Nanobody mutations against a cyanobacterial DUF3303 protein

An aspartate on a helix stands out at this site, with charged neighbours on one side and a largely hydrophobic strand and loop nearby. It belongs to the target, a DUF3303 domain-containing protein from Cyanobacteriota, and the binder is a 126-residue nanobody. All structures and binding effects here are computed, not measured.

Target sequence: MERVAVALWSFYREDPEQARRLDPLLAARLSRGWGSLRIECRDLAHRAMVCGVIDLLRPPLEALQLAREIRLVVAGEEPMVFPVSVPLSSSLLTYDESIGE

Starting binder: QVQLVESGGGLVQPGGSLRLSCVASGFTFGSEPLAAMGWFRQAPGKEREGLSNITLTLGGYTSYSDSVKGRFTISRDNAKNTVYLQMNSLKPEDTAVYYCARIDYLGGDGTGYIYWGQGTQVTVSS

Predicted structure:
């Protein structure tokens, strides 16, 4: 068990209802590197379950400065990437309506 | 088609308060797990800076920049498809054009797109 997983559950130990909502992570492989928390999910349905509780990961990761982004990966699929703190920078690519046509 | 319309800007005295609104269309709040709404501002001669964001998840996770934490509050009303920025204890340095934004996260290296509103002017002056 990665130390990050211990930190996630420990953050919610006083709120067992919220801690149980993290249970989809028990079947995933967690790792950290390069400012990222990587969550290897078994398949797309599993990733969807983890995605549904993504906001529960943000407070512990932000408060403890454990990662700046969360990557949800499934073999053969493009990763889904979430910032831990929602970006406050305008450096993201501006959507152009003419490109979307 | 995503459209964002800000309102509520104006002239206010230092120490005063103002509430900005942003009505969104082309999508529904609470149904976009890879998206957030945010408020940014740009003063003359400065880069546009992010102030606050709220995720479009059911619960809505909020974030604040250090420059506004404790003074500004982001919130949303899903029934009205509207996000708000309550600005208290305003200072002359808060004078700027304020922009509502929708932020979409794409796969890969944390890249994404941002959809800008038209902006609303806030002027804090005695």
């Amino acid at each position: 068990m990665e130390r990050v997983a211990v930190a996630l559950w420990s953050f919610y130990r006083e709120d067992p209802e919220q801690a149980r909502r993290l249970d989809p992570l028990l079947a995933a492989r967690l790792s950290r590197g390069w400012g990222s928390l990587r969550i290897e999910c078994r398949d797309l349905a599993h990733r969807a379950m983890v995605c549904g509780v993504i906001d529960l990961l943000r407070p512990p990761l932000e408060a403890l400065q454990l990662a700046r982004e969360i990557r949800l990966v499934v073999a053969g699929e493009e990763p889904m990437v979430f910032p831990v703190s929602v970006p406050l920078s305008s450096s993201l690519l501006t959507y152009d309506e003419s490109i979307g046509e | 088609q995503v459209q964002l319309v800000e309102s509520g800007g104006g002239l206010v005295q230092p120490g005063g308060s103002l509430r900005l609104s942003c009505v969104a269309s082309g999508f529904t709040f609470g149904s976009e797990p890879l998206a957030a709404m945010g408020w940014f501002r740009q003063a003359p001669g400065k880069e546009r800076e992010g102030l606050s964001n709220i995720t479009l998840t059911l619960g809505g996770y909020t974030s604040y920049s250090d420059s506004v934490k404790g003074r500004f509050t982001i919130s949303r009303d899903n029934a009205k498809n509207t996000v708000y920025l309550q600005m208290n204890s305003l200072k002359p340095e808060d004078t700027a054009v304020y922009y509502c934004a929708r932020i979409d996260y794409l796969g890969g290296d944390g890249t994404g797109y941002i959809y800008w509103g038209q902006g609303t002017q806030v002027t804090v002056s005695s």

Numbering runs sequentially along each chain, not by an antibody scheme. Each round mutates the parent sequence, meaning the best binder so far. Residues belong to the binder unless marked as the target's.

1. I103, in CDR3, only grazes target V86 and L92. Is I103L affinity-enhancing, affinity-reducing or neutral? Prediction: Affinity-reducing. The variant has no reliable modelled pose, so contacts cannot explain the loss. Since both side chains are hydrophobic, isoleucine's shape may matter for supporting the loop.

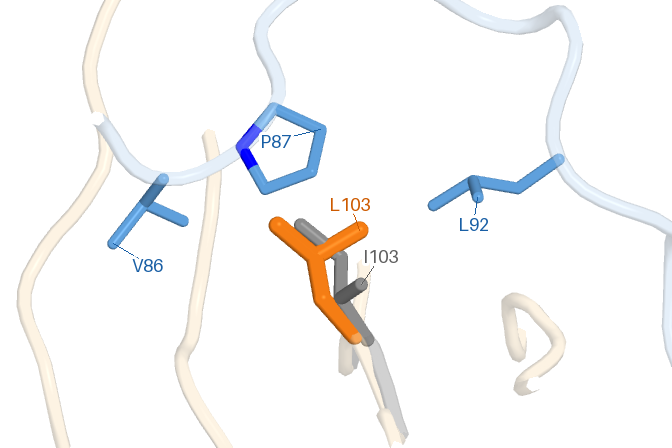
I103L beside target V86, P87 and L92, with the old side chain gray, the new one orange and target residues blue. In every panel, a dashed line is a polar contact in that particular model; the text counts only contacts that most of the models share.

2. I114, in CDR3, rests against target L92 and T94, while its backbone hydrogen-bonds to that of target L93 and Y95. Would I114N make the binder better? Prediction: Probably not; it looks worse. The binder's placement becomes uncertain. In this parent sequence, a polar amide may support the backbone pairing less well than isoleucine does.

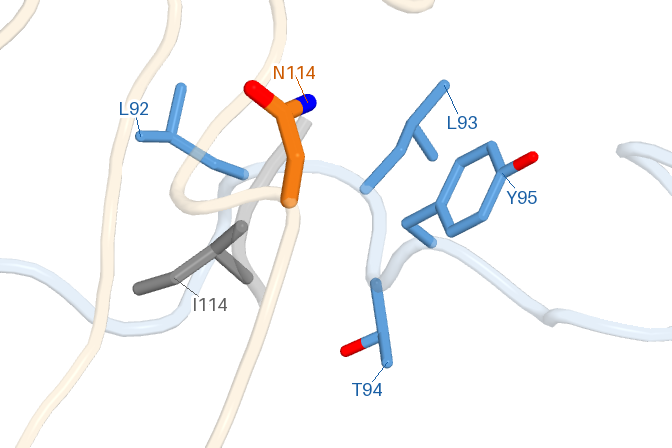
I114N beside target L92, L93, T94 and Y95.

3. I114P changes the same isoleucine, which lies along target L92 to Y95. Is it favourable or unfavourable for binding? Prediction: Unfavourable. No dependable pose emerges. Proline lacks an amide hydrogen and restricts the backbone, so it probably disrupts the pairing with the target.

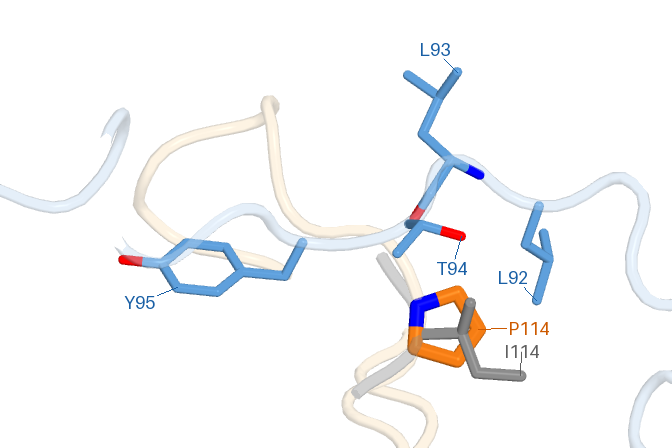
I114P beside target L92, L93, T94 and Y95.

4. L34, in CDR1, leans on target F82. Does L34F favour or disfavour binding? Prediction: It does neither. F34 reaches target M80 as well as F82, but the wider contact brings no clear benefit, and leucine stays.

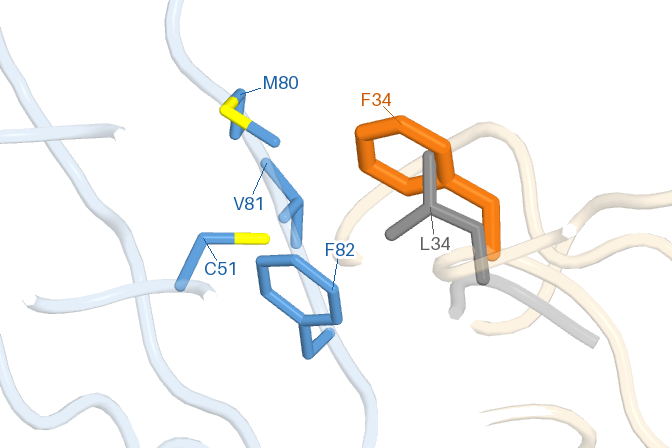
L34F beside target C51, M80, V81 and F82.

5. T55, in CDR2, lightly touches target D55, R58 and V86. Does T55K leave affinity intact? Prediction: No, affinity drops. The variant cannot be placed with confidence. Lysine could in principle pair with target D55, but it may be too long for this space or be repelled by target R58.

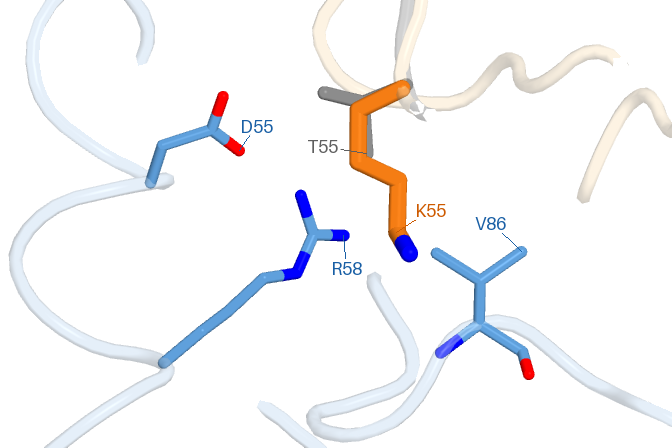
T55K beside target D55, R58 and V86.

6. A36, in CDR1, just reaches target V86. How would you classify the effect of A36D on affinity? Prediction: Affinity-reducing. Its contacts are uncertain, but burying a carboxylate beside a valine would probably cost hydration and return little.

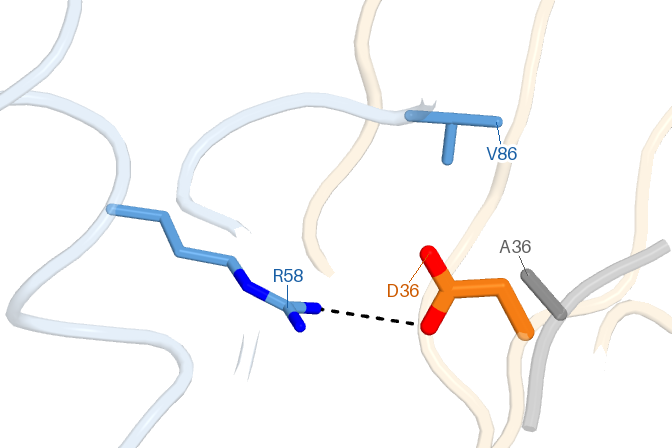
A36D beside target R58 and V86.

7. I114E puts a charge where isoleucine meets target L92 and T94 and pairs with the adjoining backbone. Would it make the binder better? Prediction: Probably not; it looks worse. There is no trustworthy pose. Like asparagine, glutamate may be a poor substitute while this position is held so closely against the target loop.

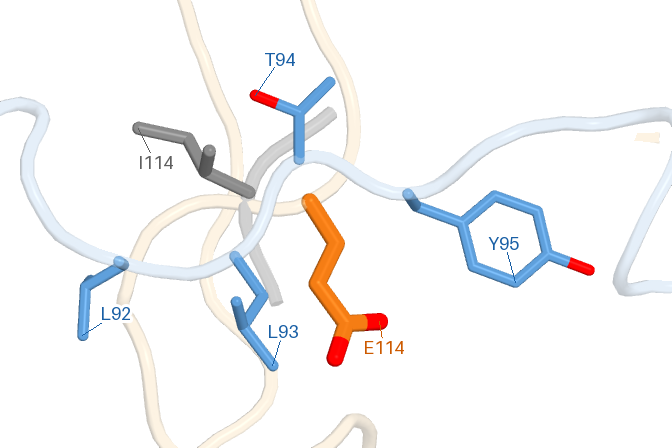
I114E beside target L92, L93, T94 and Y95.

8. In CDR2, G60 brushes target D55, while Y61 lies against target D55, R58 and P59 and hydrogen-bonds to target E62. Is G60R+Y61R favourable or unfavourable? Prediction: Unfavourable. The complex is poorly defined. Loss of the ring, loss of glycine's flexibility or repulsion from target R58 could each contribute, and neither mutation can be singled out.

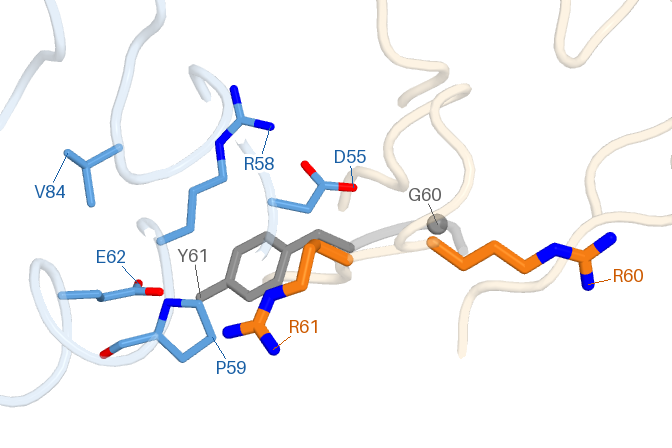
G60R+Y61R beside target D55, R58, P59, E62 and V84.

9. Y115, in CDR3, sits against target Y95. Does Y115A favour or disfavour binding? Prediction: It does neither. A115 makes no lasting contact, and P33 and I114 lose their packing with target C51 and L92, respectively. Meanwhile I103 meets target L93, and G112 gains backbone bonding to target T94. These shifts may offset one another. The tyrosine looks dispensable, though it is retained.

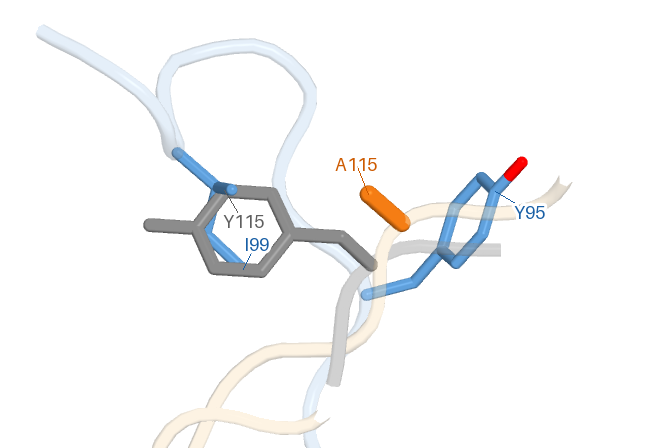
Y115A beside target Y95 and I99.

10. L34M replaces the leucine that rests on target F82. Does it leave affinity unchanged? Prediction: No, affinity actually increases, and L34M enters the parent sequence. M34 still contacts target F82, while I103 gains target L93 and I114 loses target L92. Those shifts also occur in neutral round 9, so the contacts do not readily explain the gain. Flexible methionine may fit this surface better than either leucine or phenylalanine.

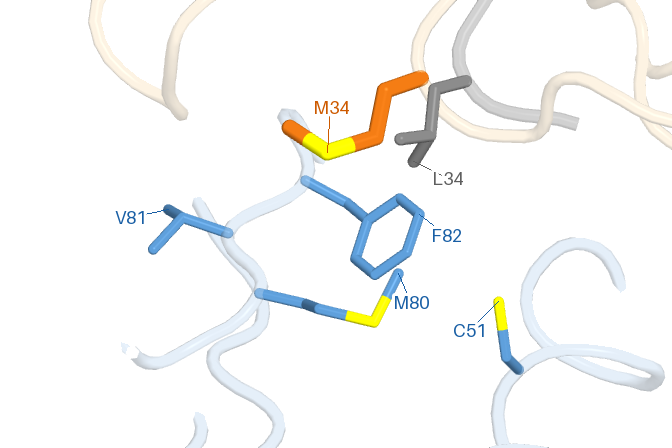
L34M beside target C51, M80, V81 and F82.

11. Y61 covers target D55, R58 and P59, hydrogen-bonding to target E62 and, through its backbone, to target D55. T111, in CDR3, skims target L92 and T94. Is Y61L+T111P affinity-enhancing, affinity-reducing or neutral? Prediction: Strongly affinity-reducing. No reliable pose remains. Leucine lacks tyrosine's flat ring and hydroxyl, and proline may distort CDR3, so either or both could be responsible.

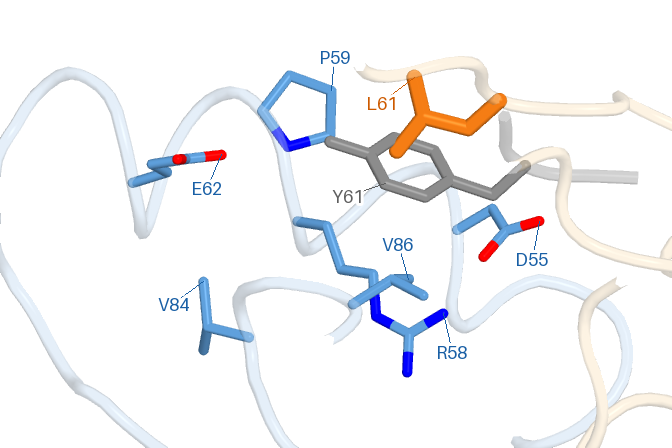
Y61L beside target D55, R58, P59, E62, V84 and V86.

12. T111 has only glancing contact with target L92 and T94. Would T111Q make the binder better? Prediction: Probably not; it looks unchanged. Q111 merely grazes target L92, suggesting that a longer polar side chain finds little to hold here. Threonine stays.

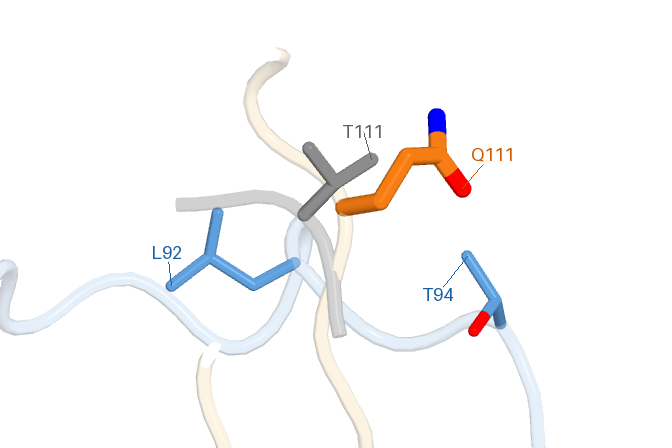
T111Q beside target L92 and T94.

13. Y113, in CDR3, leans against target Y95. Is Y113R favourable or unfavourable? Prediction: Neither; it looks neutral. R113 hydrogen-bonds to target Y95 and lies against target E97 in a salt bridge, while I103 loses its packing with target L93. The new polar bonds may only repay the lost packing, and the mutation is not kept.

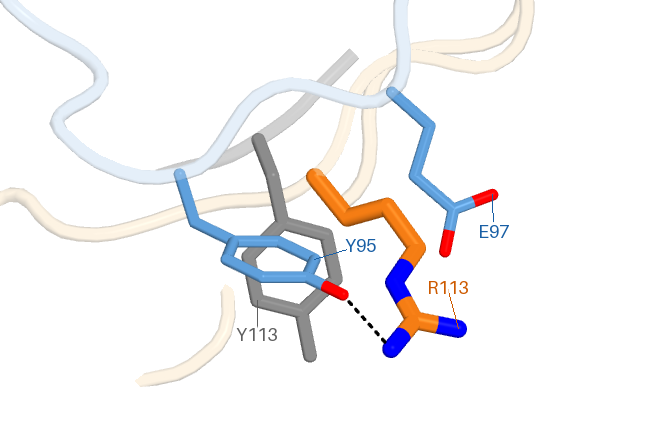
Y113R beside target Y95 and E97.

14. G107, in CDR3, is in faint contact with target V81 and P83. Does G107S favour or disfavour binding? Prediction: It does neither. S107 has no steady partner on the target. Contact with target L93 shifts from I103 and I114 to G112 and Y113, and I114 regains target L92. The exchange appears even, and glycine stays.

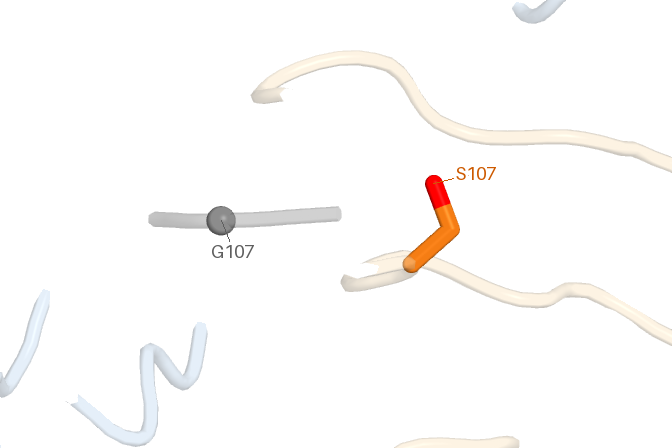
G107S, with no target residue near enough to be drawn.

15. T111W places a large aromatic side chain where threonine scarcely reaches target L92 and T94. Does it leave affinity unchanged? Prediction: No, affinity increases greatly, and T111W joins L34M in the parent sequence. W111 packs against target P87 and L92. CDR2 also shifts: T55 meets target R58, and T57 trades packing with target D55 for target I54 and F82. P33 loses its packing with target C51, as does N53 with target L88. The broad indole probably covers hydrophobic surface that threonine and glutamine cannot.

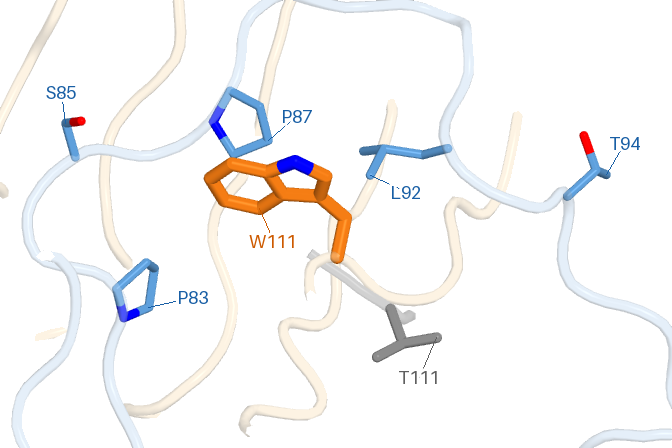
T111W beside target P83, S85, P87, L92 and T94.

16. T55 now rests on target R58, while T57 contacts target I54 and F82 and hydrogen-bonds to target D55. How would you classify the effect of T55S+T57S on affinity? Prediction: Strongly affinity-reducing. The variant has no convincing pose. Serine keeps the hydroxyl but lacks threonine's methyl, so lost packing or a looser loop is a plausible cause. The share due to each position is unknown.

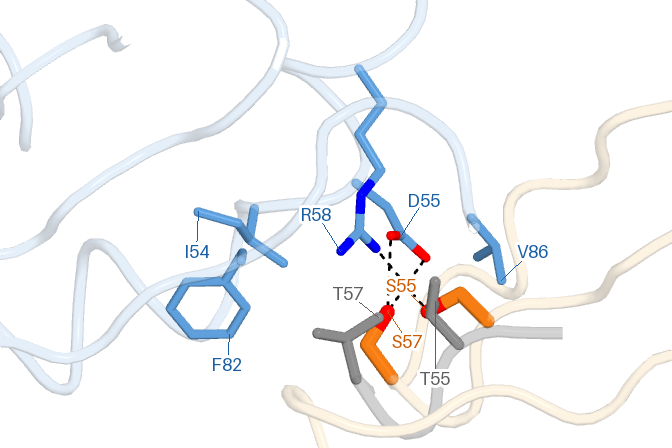
T55S+T57S beside target I54, D55, R58, F82 and V86.

17. G59, in CDR2, hydrogen-bonds through its backbone to target D55, and I114 now packs only against target L93. Would G59D+I114E make the binder better? Prediction: Probably, yes, and both mutations are kept. D59 forms a salt bridge with target R21 and touches target D55 despite their like charges. E114 has no stable contact. T57 regains packing with target D55, T55 loses it with target R58, and framework G50 loses backbone bonding to target L88. The salt bridge may drive the gain, but G59D is never tested alone. I114E, harmful in round 7, may be tolerated here because this parent sequence already lacks the backbone pairing at that position.

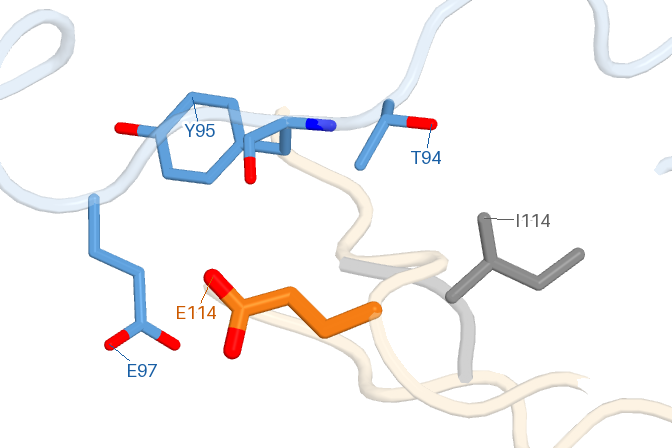
I114E beside target T94, Y95 and E97.

The best design in the series is L34M+G59D+T111W+I114E. It ranks far above the start in predicted binding, and its interface is modelled with confidence.

Final binder: QVQLVESGGGLVQPGGSLRLSCVASGFTFGSEPMAAMGWFRQAPGKEREGLSNITLTLDGYTSYSDSVKGRFTISRDNAKNTVYLQMNSLKPEDTAVYYCARIDYLGGDGWGYEYWGQGTQVTVSS

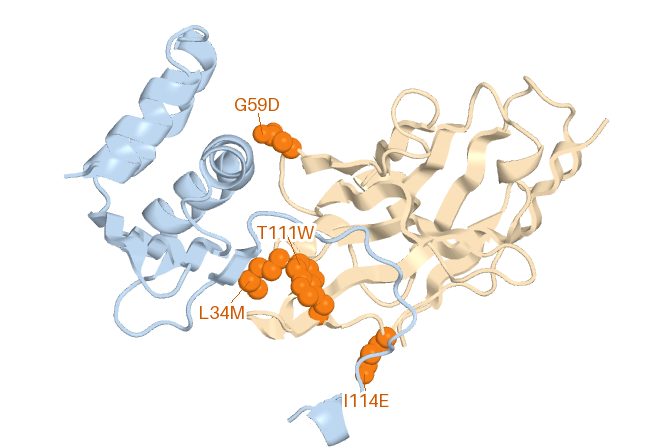
The whole final complex, with the target pale blue, the binder pale orange and side chains that differ from the start shown as orange spheres.

The predictions favour a binder that covers the target's hydrophobic strand and loop from M80 to P87. Tryptophan at binder position 111 gives the largest gain and, in the final model, lies on target P83, V86 and P87. Flexible methionine at 34 covers target M80, V81 and F82. Small A36 and branched I103 meet target V86, while N53 hydrogen-bonds to the backbone of that loop. Y105 spans target V81 to P83 and hydrogen-bonds to target E69, and D109 pairs with target R68, although no round tests N53, Y105 or D109.

Around target D55, the predictions favour keeping the threonine pair at binder positions 55 and 57, along with a tyrosine at 61 that can lie on the helix and reach target E62. Aspartate at 59, facing target R21, also appears suitable. These preferences rest mostly on paired mutations, so they are less certain. Positions 107, 113 and 115 tolerate the mutations tried without benefiting from them.

The predictions argue against leucine at 103, aspartate at 36, lysine at 55 and an arginine pair at 60 and 61. They also disfavour a polar residue or proline at 114 while its backbone pairs with the target, so a position's contacts are worth rechecking whenever the parent sequence changes.